# Sequence changes in a nanobody against a NIPSNAP domain-containing protein

The target was a NIPSNAP domain-containing protein from a Chloroflexota bacterium.

Target sequence: MIAVMVTQVRIYTVNGGMLDSWIKHFNEKIVPTSAKYGVRVVGAWVNRPQNEFIWVRTFENEDTLKKYEESPERAAYLPVNRQHLAKTEVRNVEEALLALA

Starting nanobody, numbered sequentially: QVQLQESGGGLVQAGGSLRLSCAASGRTFLLLLMGWFRQAPGKEREFVAAISRDEGSTYDADSVKGRFAISRDNAKNTVYLQMNSLKPEDTAVYYCAASETYTEDYSTSGYDYWGQGTQVTVSS

Predicted starting complex, target first:
């Protein structure tokens, strides 16, 4: 069996006036929960003129993904996400920065 | 990569109910959105309902709101469409669809995988 790494690009449009509150929530709840379940946060960025928050996370395999998805910590903060986020886009992606010989 | 197989179609009297199932197999953990479309003879394929993986949010077309309900069982990689109060106008081939991308654009172009369809016929 070959374990399949899952990497997601997540693009959020945040409700007006809530970008700083979202950044605080992300760092206080989402980042620590991600670390607890072995989910690596590759990076997170804002595009303030468009009120956008963009971040990338990686799951080592399907089991890591399922354990995170089933976590009580995630369940607890989902309503806060809904309160802040006007729009969500998500894409599965593959690594394209290759190691050169 | 991902295969979708619908079941549960058939012939039903107006006012009756059916439950459609869509079983996904393959790399199902990549799926972020699943949904149902339908196509009546001589018409374009139209959106019926969709459900997101992350939050389990559901979206319904106006024509079926209050009568159809989409749900999912992640353990079985299966999505359901409960169809109640069926009308002759609901007669169509129903297609399961799935996407590795999540957007709030529920057109056919937003879906990567399609089932073969299951016929639903509602008689008066």

All structures and binding outcomes reported here were predicted by computation, not measured.

(1) The first variant combined p.Phe29Asn and p.Asp54Pro. Binder Phe29 had rested against target Val4, Val6 and Glu62, while binder Asp54 had salt-bridged target Arg10 and made a backbone hydrogen bond to Arg74. Our model suggested that the pair greatly hindered recognition. No reliable binding pose emerged, possibly because both nonpolar packing and a charge pair were removed.

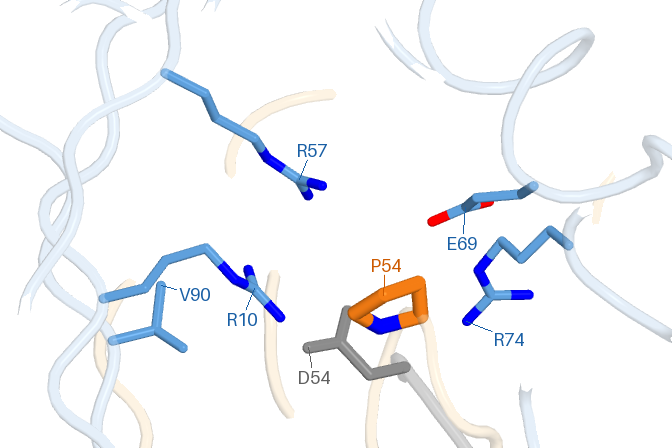
The p.Asp54Pro change near target Arg10, Glu69 and Arg74, with the old side chain gray, the new one orange and target residues blue. Here and below, any dashes link polar atoms that lie close in one sampled model; the description keeps to bonds found in a majority of the models.

(2) The changes p.Glu100Trp and p.Tyr102Arg altered the CDR3 loop. Glu100 had made a backbone hydrogen bond to target Asn92, and Tyr102 had touched target Thr88 and Val90, pairing backbones with the latter. Per the model, recognition was probably severely impaired. The binder could not be placed reliably; added bulk and positive charge may have suited this target strand poorly.

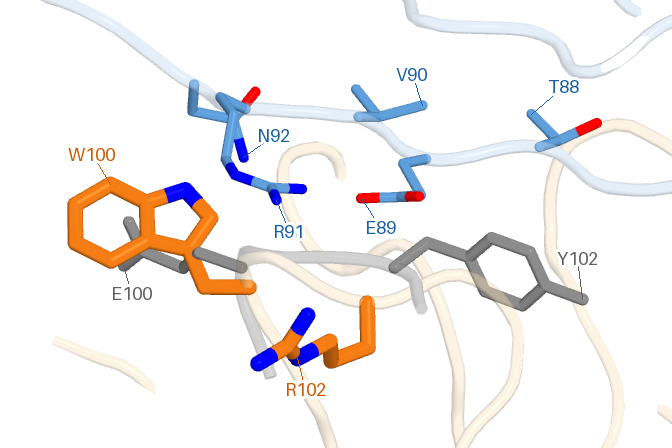
The p.Glu100Trp and p.Tyr102Arg changes beside target Thr88 to Asn92.

(3) This variant carried p.Arg27Glu, p.Leu30Phe, p.Asp54Tyr and p.Glu55Tyr. Arg27 had grazed target Val4, Leu30 had contacted target Val6 and Asn92, and the two acids had paired with target Arg10 and Arg82. Applied to this binder, the set was predicted to be highly detrimental. The complex became uncertain, plausibly because tyrosine cannot sustain either salt bridge.

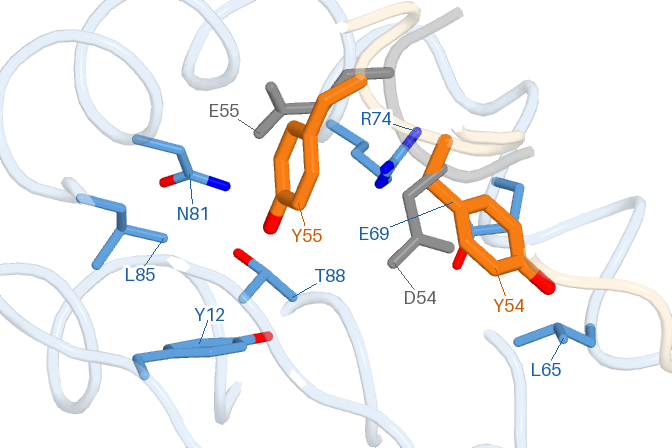
The p.Asp54Tyr and p.Glu55Tyr changes near target Tyr12, Glu69 and Arg74.

(4) In CDR1, p.Arg27His and p.Leu32Val replaced residues that had brushed target Val4 and packed against target Val90, respectively. Predicted binding deteriorated versus the best design so far. Val32 still reached Val90, but His27 had no stable partner. Binder Tyr102 ceded its contacts with target Val90 and Thr88 to binder Thr101 and Thr103, suggesting that CDR3 had slipped along the strand.

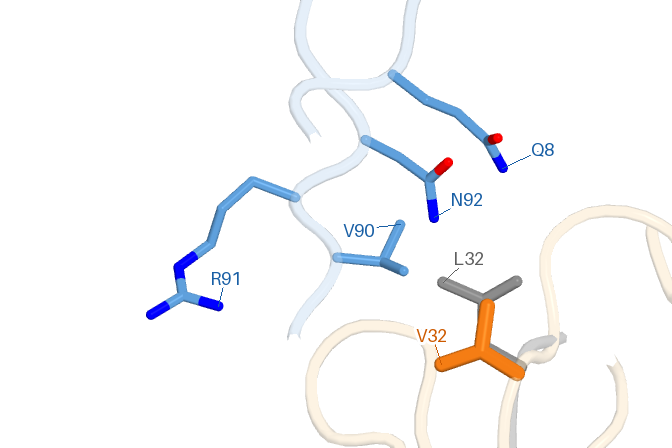
The p.Leu32Val change near target Gln8, Val90 and Asn92.

(5) In CDR2, p.Arg53Pro and p.Asp54Ser replaced the salt-bridge partners of target Glu69 and Arg10, respectively. Scoring the variant suggested much poorer predicted binding. No dependable pose was found, perhaps because the complementary charges were gone or proline distorted the loop.

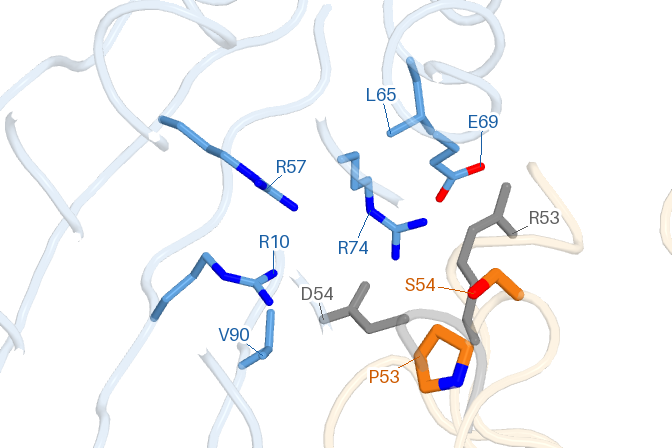
The p.Arg53Pro and p.Asp54Ser changes, overlaid on the earlier pose, near target Arg10 and Glu69.

(6) The changes p.Asp54Ala, p.Glu55Arg, p.Glu100Gln and p.Tyr102Met affected residues that had engaged target Arg10, Arg82, Asn92 and Val90, respectively. For the modelled complex, the variant was strongly affinity-reducing. Its geometry was unresolved. Removing both CDR2 acids and placing an arginine near target Arg82 may have contributed.

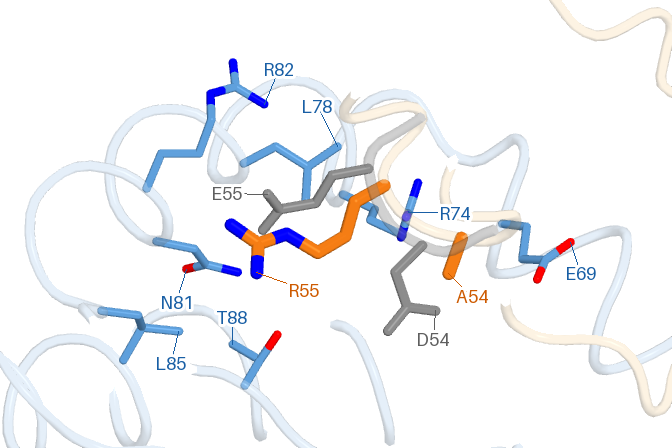
The p.Asp54Ala and p.Glu55Arg changes near target Glu69, Arg74 and Arg82.

(7) Next came p.Arg27Tyr, p.Phe29Tyr, p.Leu30Lys and p.Glu55Tyr. The first three sites had bordered target Val4 and Val6, and Glu55 had paired with target Arg82. Our model suggested that the combination sharply hindered recognition. No convincing pose remained; a lysine facing nonpolar valines and the missing acid were both possible causes.

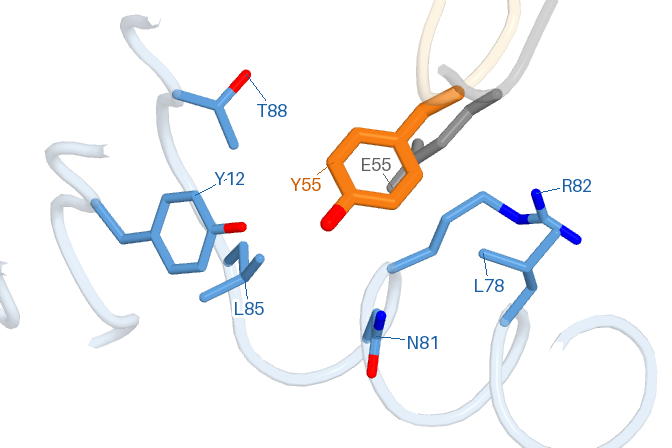
The p.Glu55Tyr change near target Leu78, Asn81 and Arg82.

(8) The starting design, still the best so far, received p.Phe29Tyr and p.Thr103Val. Phe29 had touched target Val4, Val6 and Glu62, and Thr103 had touched target Glu89. Per the model, the pair probably enhanced recognition, and both changes were carried forward. Tyr29 retained Val6 and Glu62, and Val103 retained Glu89. No new contact explained the gain.

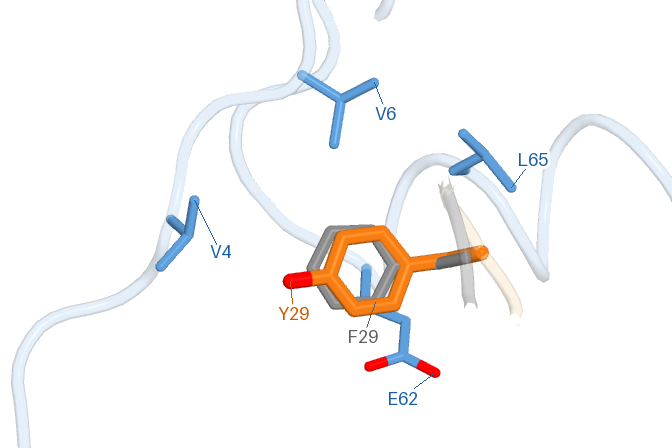
The p.Phe29Tyr change near target Val4, Val6 and Glu62.

(9) The changes p.Tyr29His and p.Tyr102Ile replaced one tyrosine lying against target Val6 and Glu62 and another against target Thr88 and Val90. Applied to this binder, they were predicted to be very detrimental. His29 hydrogen-bonded to Glu62 but left Val6, Ile102 held only Val90, and binder Val103 lost target Glu89. Thinner packing across both loops may have outweighed the new bond.

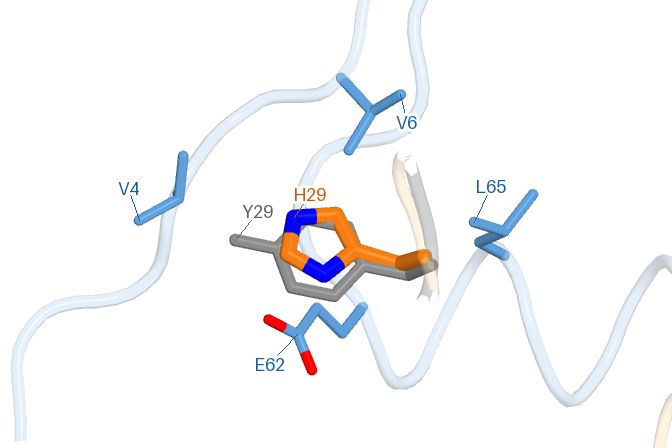
The p.Tyr29His change near target Val6, Glu62 and Leu65.

(10) This variant paired p.Leu32Asn with p.Thr101Ser. Leu32 had leaned on target Val90, while Thr101 had only skimmed target Val90 and Arg91. Computed binding fell below that of the best design so far. Asn32 kept the Val90 contact and added a hydrogen bond to target Asn92, which may not have repaid the cost of removing water from its amide.

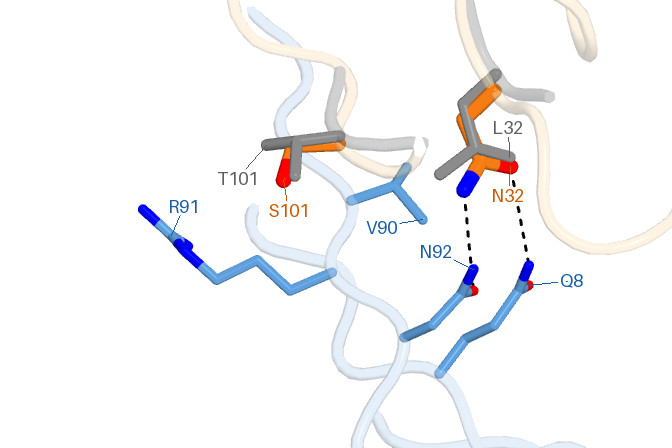
The p.Leu32Asn and p.Thr101Ser changes near target Val90, Arg91 and Asn92.

(11) The changes p.Tyr29Ala, p.Thr101Phe, p.Glu104Thr and p.Tyr106Asp were made together. Tyr29 had touched target Val6 and Glu62, Thr101 had grazed target Val90 and Arg91, and the others had lacked stable contacts. Scoring suggested better predicted binding, and all four were kept. The pose shifted: Phe101 lay against target Glu89 and Arg91, while Thr104 touched target Lys87 and hydrogen-bonded to the Thr88 backbone. Ala29 kept only Glu62, and binder Leu30 gained packing against target Asn92. Binder Tyr102 lost its packing, and Glu55 its backbone bond to target Arg82. The longer grip on the strand plausibly outweighed these losses.

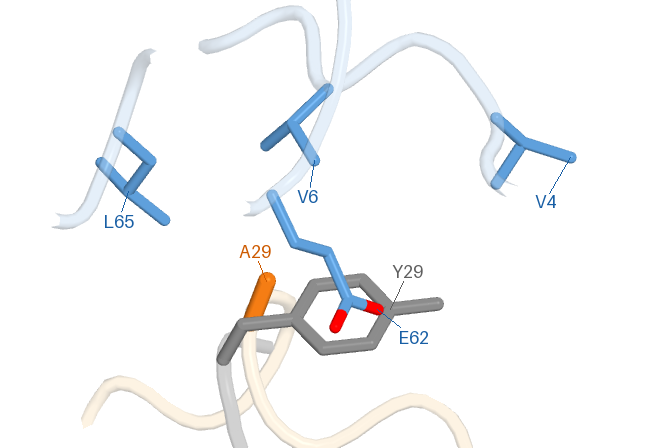
The p.Tyr29Ala change near target Val4, Val6 and Glu62.

(12) The changes p.Ser52Asn and p.Ser107Val replaced serines with no lasting target contact. For the modelled complex, the variant was affinity-reducing. Neither new residue engaged the target. Binder Thr104 lost target Lys87, while binder Leu32, Glu100 and Tyr102 gained strand contacts, leaving the decline without a clear explanation.

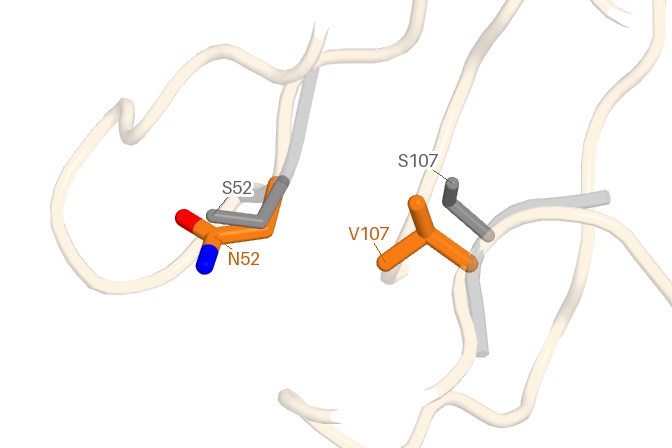
The p.Ser52Asn and p.Ser107Val changes, with no target residue close enough to draw.

(13) Here p.Ser52Asn was paired with p.Ser99Arg, again at sites without stable target contacts. Our model suggested that the pair enhanced recognition, and both were retained. Neither new residue held the target, although binder Tyr102 regained target Thr88 and binder Phe101 lost target Glu89. The contrast with variant 12 pointed to the changes accompanying Asn52, presumably acting indirectly.

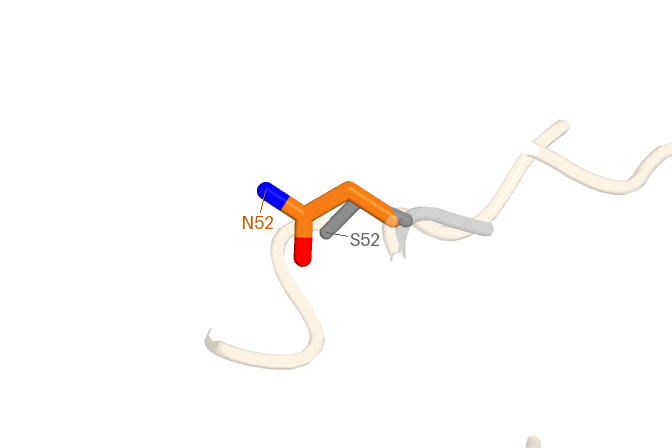
The p.Ser52Asn change, with no target residue within drawing range.

(14) This variant carried p.Arg27Asp, p.Leu30Phe, p.Glu100His and p.Val103Leu. Arg27 had touched target Val4, Leu30 target Val6 and Asn92, Glu100 target Asn92, and Val103 target Glu89. Per the model, recognition was probably greatly impaired. No trustworthy pose was obtained, so crowding could not be distinguished from altered charge as a cause.

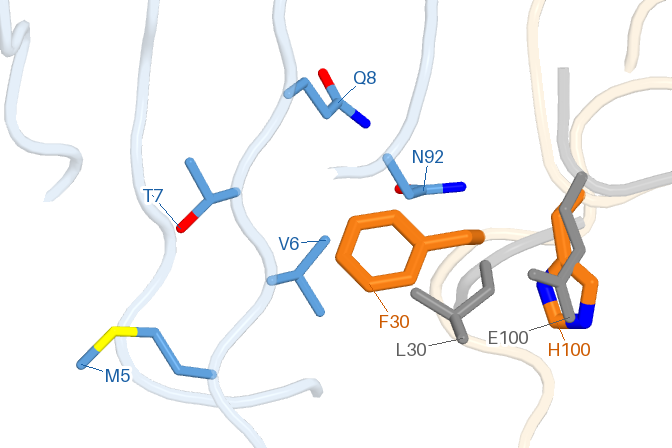
The p.Leu30Phe and p.Glu100His changes, overlaid on the earlier pose, near target Val6 and Asn92.

(15) The changes p.Asp54Glu and p.Tyr102His were combined. Asp54 had bridged to target Arg10, close to the like-charged Glu69, and Tyr102 had contacted target Thr88 and Val90. Predicted binding deteriorated steeply versus the best design so far. Glu54 added a salt bridge to target Arg57, while His102 kept the backbone bond to Val90 but lost Thr88. The longer acid or the smaller, more polar ring may have fitted poorly.

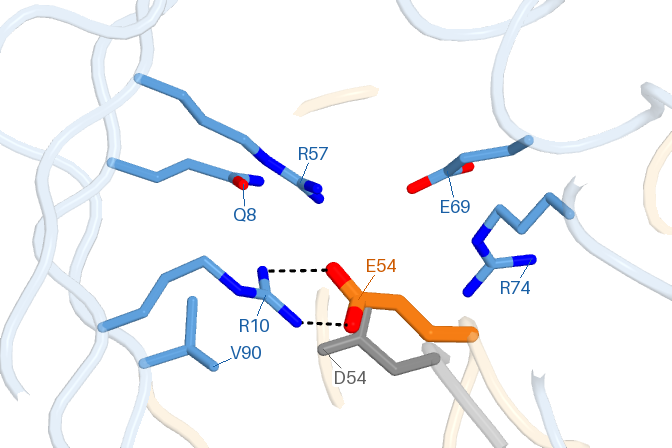
The p.Asp54Glu change near target Arg10, Arg57 and Arg74.

(16) The changes p.Leu30Phe and p.Val103Gly replaced a leucine touching target Val6 and Asn92 and a valine touching target Glu89. Scoring suggested far poorer predicted binding. Phe30 kept those contacts and added target Val4, but Gly103 merely brushed the strand, and binder Thr104 lost both hydrogen bonds to target Thr88. Flexible glycine may have loosened CDR3, although every variant containing Phe30 also fared badly.

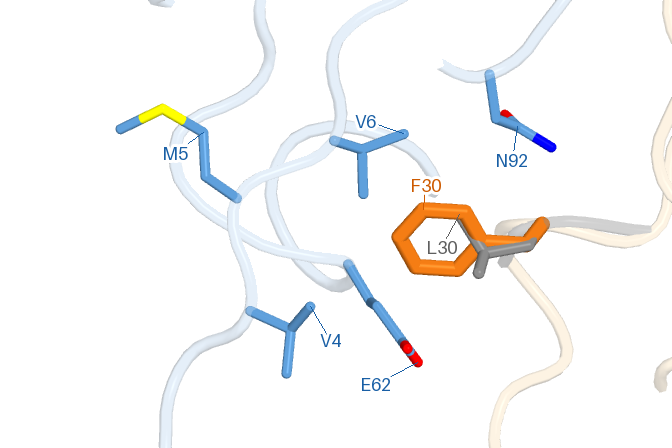
The p.Leu30Phe change near target Val4, Val6 and Asn92.

Variant 13 was the best overall and was predicted to bind far better than the starting design. It carried p.Phe29Ala, p.Ser52Asn, p.Ser99Arg, p.Thr101Phe, p.Thr103Val, p.Glu104Thr and p.Tyr106Asp.

Final sequence: QVQLQESGGGLVQAGGSLRLSCAASGRTALLLLMGWFRQAPGKEREFVAAINRDEGSTYDADSVKGRFAISRDNAKNTVYLQMNSLKPEDTAVYYCAAREFYVTDDSTSGYDYWGQGTQVTVSS

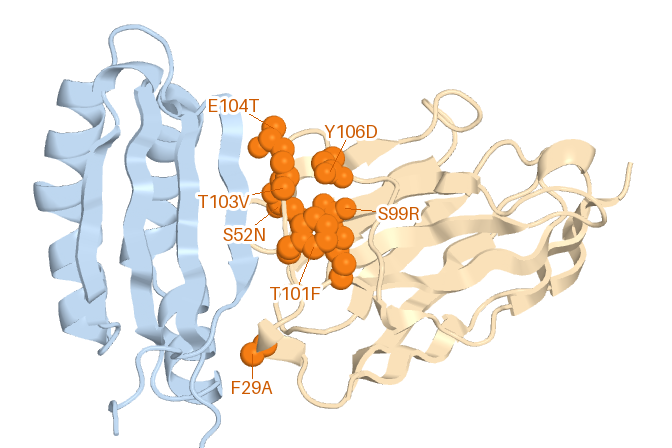
The final complex, with the target pale blue, the binder pale orange and side chains differing from the start as orange spheres.

The predictions favored a binder whose CDR3 followed the target strand from Lys87 to Asn92. Binder Glu100, Tyr102 and the small, polar Thr104 supplied backbone hydrogen bonds, while aromatic Phe101 and branched Val103 added packing. In CDR1, they favored leucines at 30 and 32 against target Val6 and Val90, with Arg27 beside target Val4; position 29 did not require a ring. In CDR2, they favored Arg53 and Asp54 opposite target Glu69 and Arg10.

They disfavored variants that removed the CDR2 charges, replaced Tyr102 or either leucine, or put glycine at 103, even when an extra hydrogen bond or salt bridge appeared. Because no change was tested alone, these preferences remained inferences from combinations.